Recognition of a PC4 domain protein by an antibody Fv

An arginine, set beside a serine in a short loop between two strands, marked the site on this target, a transcriptional coactivator p15 (PC4) C-terminal domain-containing protein from Eubacteriales. Every structure and binding effect described here was predicted by computation, not measured.

Target sequence: MSSFWDSEELLGKLPKNSREEIHIKQVVKNGKEYLDIRTFWYDPADDTYKPSQKGVTIPFEVIAELKSIIQNIKE

Starting Fv: VH: EVQLQQSGPELVKPGASVKISCKASGYTFTRHIMNWVKQSPEKSLEWIGEMIPVEGEPTYNQNFKAKATLTVDQSSSTAYMQLKSLTSEDSAVYYCAREADVRTLRGVFLFDVWGTGTTVTVSS VL: DIQMTQSPASLSASVGATVTITCRTSENIDKQLAWYQQRQGKSPQLLVYAASKLVDGVPSRFSGSGSGTQYSLKINSLQSEDVARYYCQHYKDDPPTFGGGTQLEIK

Computed backbone of the complex, before any changes:
Amino acid sequence: MSSFWDSEELLGKLPKNSREEIHIKQVVKNGKEYLDIRTFWYDPADDTYKPSQKGVTIPFEVIAELKSIIQNIKE
Amino acid sequence: EVQLQQSGPELVKPGASVKISCKASGYTFTRHIMNWVKQSPEKSLEWIGEMIPVEGEPTYNQNFKAKATLTVDQSSSTAYMQLKSLTSEDSAVYYCAREADVRTLRGVFLFDVWGTGTTVTVSS
Amino acid sequence: DIQMTQSPASLSASVGATVTITCRTSENIDKQLAWYQQRQGKSPQLLVYAASKLVDGVPSRFSGSGSGTQYSLKINSLQSEDVARYYCQHYKDDPPTFGGGTQLEIK
């Protein structure tokens, strides 16, 4: 199976519901870095999680701003 | 303790509609897909459909697509099923059932907790 | 839809006996089979998943087995509280379907 990303590093997984997770990855495509935040769905046919079309790909150049914004989350 | 408390029995006339509630407690409502199942003497158990409790888009068994409408109210942790154009064939016990988390029990459509059941009786 | 043929429809056995309920499927379900117990007037309860794995808290006298298109639930040392209706269910694909059920009684 070919990969869409030239390289990827899983940073973490968050539960979403009983069959879905959110995967957070640092990825590279055509020499550019991105943060990919995406819903992955459990596929029982091969016991793996597959990417869905529900997600965002954030350019690495704005990651510092993203980190600053996330610090304002109220729990 | 995880519980799915359903609304009480319904006695209704043919052609009417009924809306059954299923209130979840003891777990995070959005973490489990909610399902509905019909139990009748003639057809045993039949899966009606599923509802992702955040995204609001249900998936139906084709046999129930014209009969059932699934909704959720996230703020009250309650799932609903509306049955319309009722006939005697709709007389049954209806269950909500949550899908087990695949991270603990591997499988989709595996129902680890069932609601208390709602008896619907359609009479003339 | 995958057809689930459960047998027998009813059975009666003495306390202490061993009973076996079978479930045949119309196509290979790769052990994606569950068993539910429904006591009189109660909701179904999941007993077995993945054909052979017991849910936590289920007595070890219950065991599931099978592969492909043929599966079984076995109850050893039958007890009076095991009087119930038992259902198999596949969860291989959409829609999941159930067997017709087996009513177990104590004679």

Binder residues carry HC or LC for the heavy or light chain and are numbered sequentially along each; unprefixed residues belong to the target. Initially, R19 formed salt bridges with HC E50 and HC E99. Each mutant was made from the reference, the best design up to that point.

1. HC V54L, LC Y91R and LC D93N replaced residues that had no lasting contact with the target. The mutant was predicted to bind more avidly than the starting Fv and became the reference. HC L54 grazed K16, while LC R91 lay near the like-charged R19. Elsewhere, HC E57 gained a salt bridge with K54, the HC G107 backbone hydrogen-bonded to Y42, and HC F109 packed against R19. The benefit may thus have been indirect.

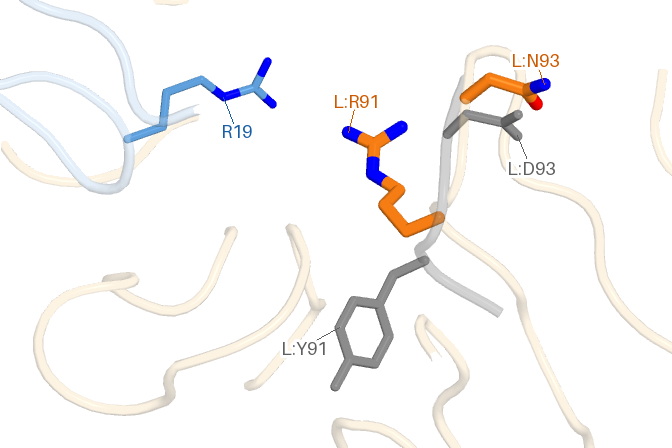
LC Y91R and LC D93N are shown with R19, with old side chains gray, new ones orange and the target blue. These views use one predicted model apiece and draw its polar contacts as dashes; the text goes by what most predictions agree on, which may be fewer bonds.

2. HC G107I and HC V108F changed the glycine bonded to Y42 and a valine that brushed P44. When both were made, the modelled binder bound worse and was set aside. HC F108 lay against R19, Y42 and P44, but HC I107 made no stable contact, and HC F109 lost its packing against R19 and Y42. The added bulk probably rearranged the CDR-H3 loop.

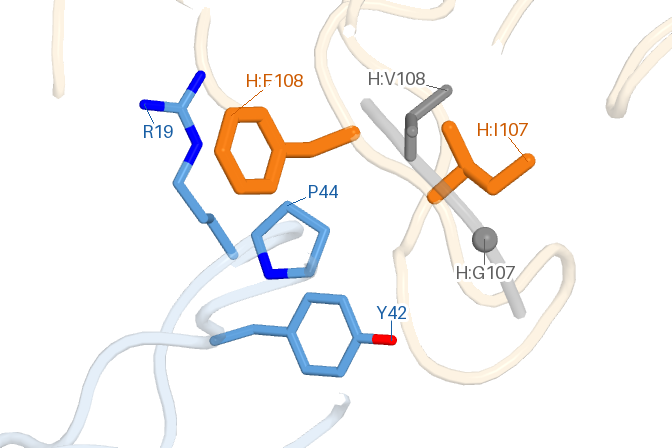
HC V108F and HC G107I are shown with R19, Y42 and P44.

3. HC E50A and HC E57L removed the carboxylates paired with R19 and K54, respectively. After these substitutions, the predicted affinity was far lower, and the reference stood. The mutant could not be placed reliably on the target. Losing both salt bridges was the likely cause, though their shares were not separated.

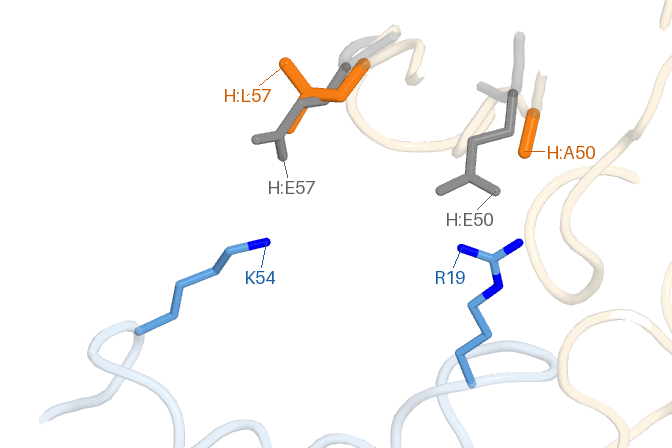
HC E50A and HC E57L are shown with R19 and K54.

4. LC V55L and the reversion LC N93D altered positions that did not engage the target. Introduced together, they were about neutral for computed binding and were not retained. Neither new residue made steady contact, which plausibly explained the result, although LC Q32 now met P44.

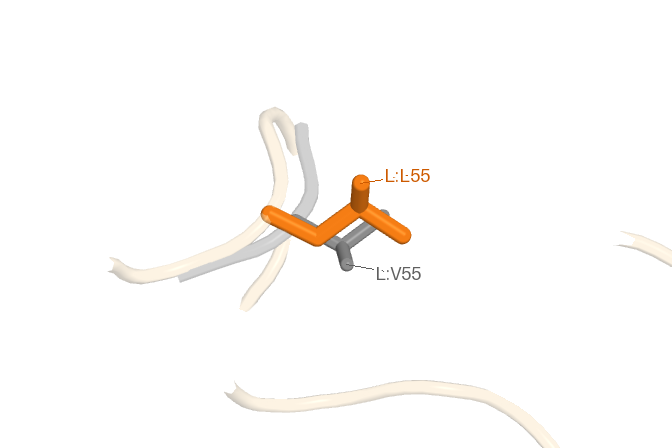
LC V55L is shown, with no target residue near enough to draw.

5. HC L54V shortened the leucine grazing K16, and HC E99L replaced a glutamate that hydrogen-bonded to S18 and paired with R19. Benchmarked against the reference, the mutant ranked far lower for predicted binding and was dropped. HC V54 lost touch with the target; HC L99 had packing and a backbone hydrogen bond with S18, but no salt bridge. Depriving R19 of a counter-charge probably mattered, though that change was not isolated.

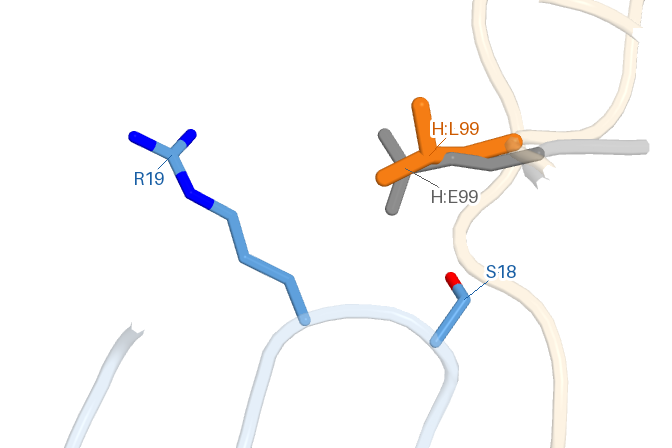
HC E99L is shown with S18 and R19.

6. HC V102N replaced a valine that packed against S18, R19 and Y42, HC R106D reversed the charge paired with D47, and HC G107R replaced the glycine bonded to Y42. For this mutant, the computed strength of binding shrank, and the reference was kept. HC N102 hydrogen-bonded to Y49 and HC R107 took over the D47 salt bridge. These contacts apparently did not make up for reduced packing or the loss of a flexible glycine.

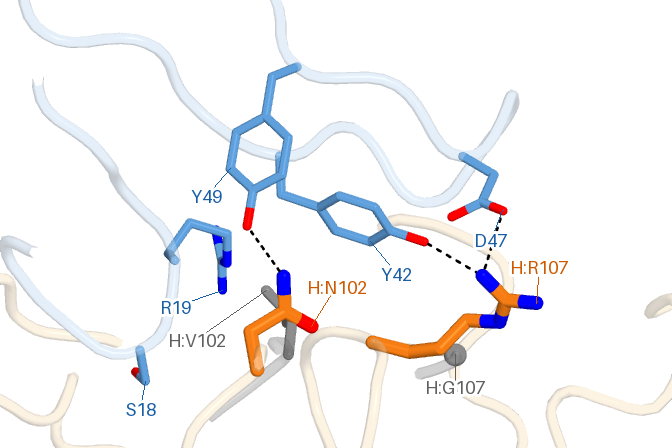
HC V102N and HC G107R are shown with S18, R19, Y42, D47 and Y49.

7. HC R106V and HC G107D again replaced the partners of D47 and Y42. This binder was expected to bind less avidly than the reference and was discarded. HC V106 only skimmed Y42, and HC D107 found no partner. Trading a positive charge for a negative one probably suited the neighbourhood of D47 poorly.

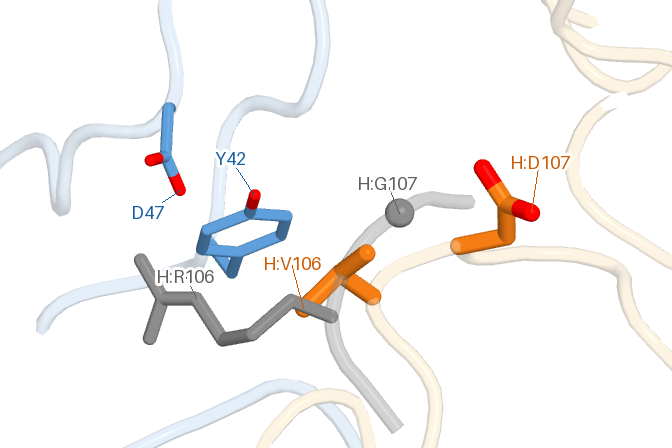
HC R106V and HC G107D are shown with Y42 and D47.

8. HC L54P changed the leucine beside K16. HC R103D replaced an arginine that rested on P15, hydrogen-bonded to the backbones of N17 and E20, and paired with E21. With both made, predicted binding was far worse, and neither was kept. No dependable complex emerged. Aspartate cannot donate those hydrogen bonds and might have repelled E21, while proline could also have strained CDR-H2.

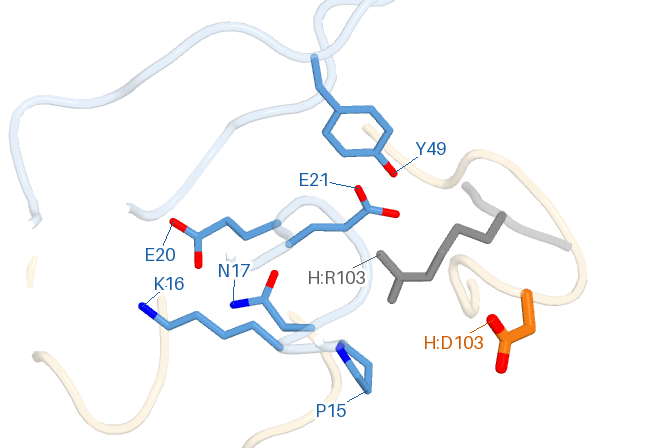
HC R103D is shown with P15, K16, N17, E20, E21 and Y49.

9. HC I33V trimmed a residue touching S18 and R19, and HC F109Y added a hydroxyl to a ring lying against R19, Y42 and P44. Afterwards the modelled affinity was lower, so the reference remained. HC V33 preserved the old contacts, but HC Y109 merely brushed R19, and the salt bridge from HC E57 to K54 disappeared. The more polar ring may have fitted less well.

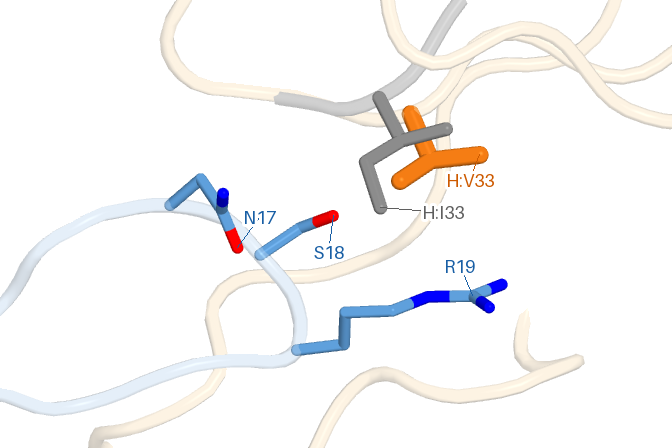
HC I33V is shown with N17, S18 and R19.

10. HC D101T changed a residue grazing S18, HC V102I enlarged the valine whose backbone bonded to S18, and LC R91S removed the positive charge near R19. Together they were roughly neutral for predicted binding and were not carried forward. HC I102 kept only its Y42 contact, and HC R103 lost contacts including its E21 salt bridge. New packing, by HC T101 on S18 and HC V108 on R19 and Y42, may have compensated.

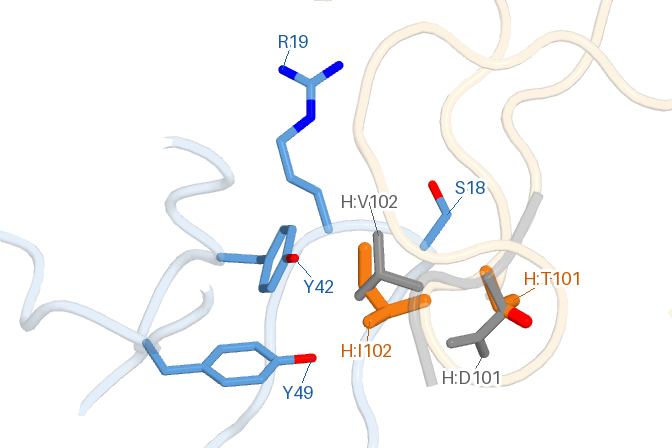
HC V102I and HC D101T are shown with S18, R19, Y42 and Y49.

11. HC E50W and HC R103W replaced the salt-bridge partners of R19 and E21. Against the reference, the mutant ranked far lower for computed binding and was rejected. Its position on the target was uncertain. Bulky, neutral indoles presumably could not stand in for either charge and may have crowded the site.

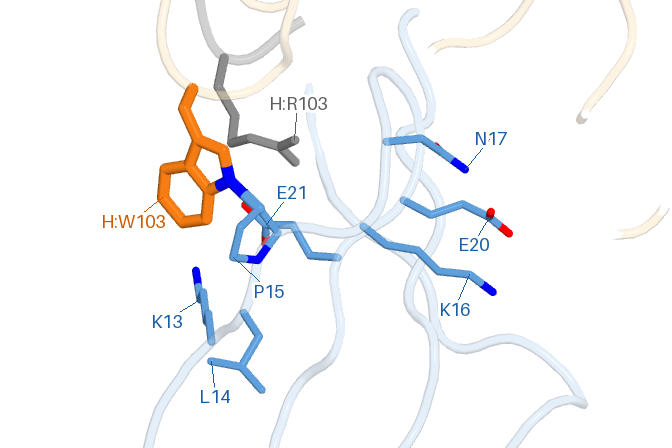
HC R103W is shown with nearby residues including P15, N17, E20 and E21.

12. HC I33Y and HC V102P altered residues that each packed against R19 and bonded to S18 through the backbone. The predicted strength of binding fell, and the reference was unchanged. HC Y33 retained both contacts, whereas HC P102, lacking an amide hydrogen, lost the bond and the R19 packing. The tenth mutant had tolerated similar losses, so proline's rigidity, tyrosine's bulk or the accompanying loss of salt bridges to K54 may have made the difference.

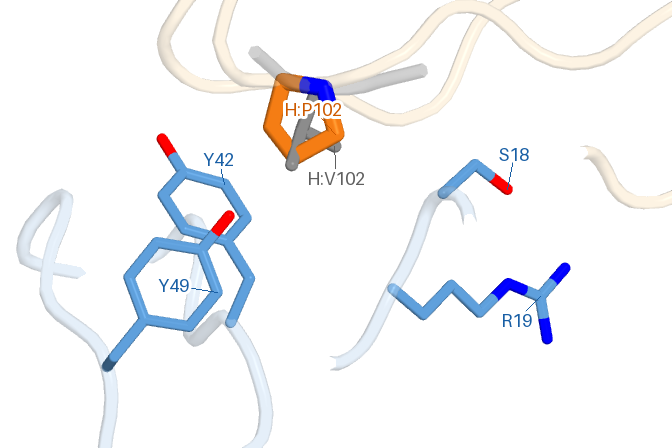
HC V102P is shown with S18, R19, Y42 and Y49.

13. HC I52Y replaced an isoleucine that scarcely reached N17, and LC K53T a lysine without steady contact. The mutant was predicted to bind more avidly and became the reference. HC Y52 hydrogen-bonded to R19 and packed against E20, while LC T53 stayed unengaged. HC V108 settled against R19, Y42 and P44, although HC E55, HC G107 and HC F109 lost contacts. The tyrosine's reach and hydroxyl offered a plausible explanation, but it was not tested alone.

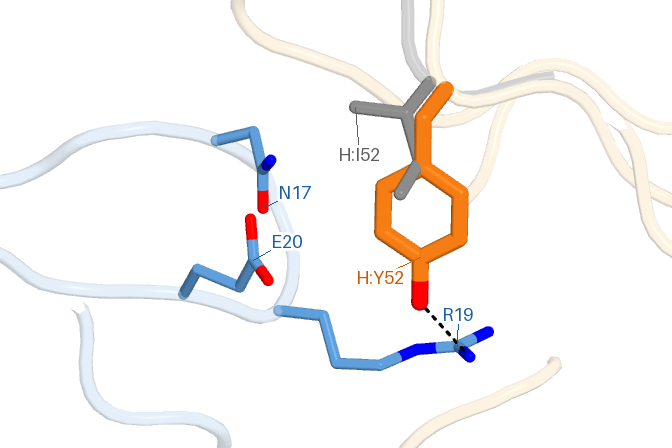
HC I52Y is shown with N17, R19 and E20.

14. HC I33L, HC E57Y and HC D101E changed residues that, respectively, lay against R19, paired with K54 and rested on S18. Once all three were made, modelled binding was far worse, and the mutant was abandoned. No trustworthy arrangement was found, so the cause remained uncertain. The lost charge opposite K54 and altered shapes around S18 and R19 could each have contributed.

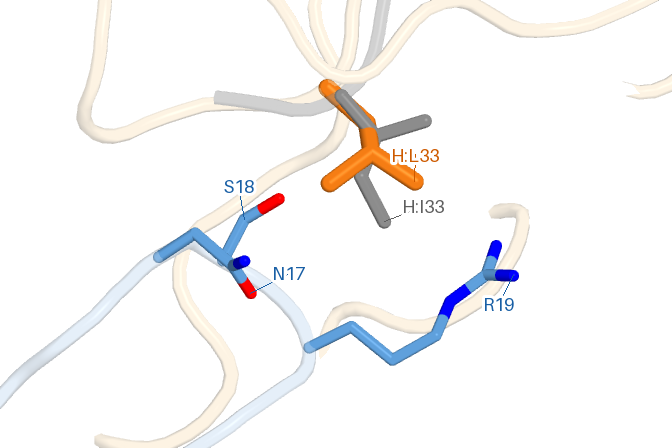
HC I33L is shown with N17, S18 and R19.

15. HC T104V and LC P95I replaced residues with no persistent target contact. After these substitutions, the predicted affinity was higher, and the mutant became the reference. Neither new side chain engaged the target, although HC F109 regained its packing against R19. The contacts explained little, and a shift in loop conformation was only a possibility.

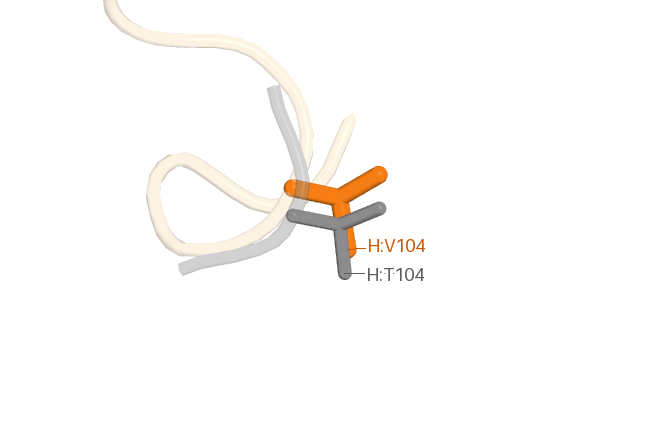
HC T104V is shown, with no target residue near enough to draw.

The last mutant was the best overall, carrying HC I52Y, HC V54L, HC T104V, LC K53T, LC Y91R, LC D93N and LC P95I. Its predicted binding was far better than that of the starting Fv, and its interface was modelled with moderate confidence.

Final Fv: VH: EVQLQQSGPELVKPGASVKISCKASGYTFTRHIMNWVKQSPEKSLEWIGEMYPLEGEPTYNQNFKAKATLTVDQSSSTAYMQLKSLTSEDSAVYYCAREADVRVLRGVFLFDVWGTGTTVTVSS VL: DIQMTQSPASLSASVGATVTITCRTSENIDKQLAWYQQRQGKSPQLLVYAASTLVDGVPSRFSGSGSGTQYSLKINSLQSEDVARYYCQHRKNDIPTFGGGTQLEIK

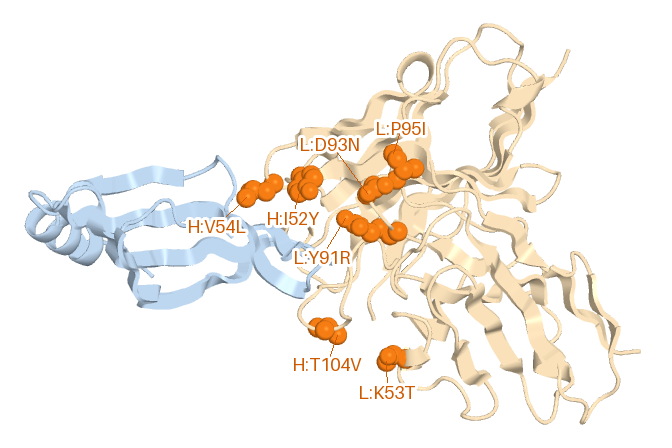
The final complex is shown with the target pale blue, the binder pale orange and the substituted side chains as orange spheres.

The predictions favored a heavy chain that surrounded R19, with carboxylates at HC 50 and HC 99, a hydrogen-bonding tyrosine at HC 52, and nonpolar packing from HC I33, HC V108 and HC F109. The backbones of HC R31, HC I33 and HC V102 held S18. Around this centre, the models favored complementary charges: HC E55 opposite K16, HC E57 opposite K54, HC R103 opposite E21 and HC R106 opposite D47.

They weighed most heavily against mutants that gave up the charge at HC 50, HC 57, HC 99 or HC 103, and they also disfavored every mutant that replaced HC I33 or HC G107. Because substitutions always came in groups, these assignments remained inferences. All the predicted gains came from changing positions with little or no target contact while leaving the residues that formed salt bridges in place.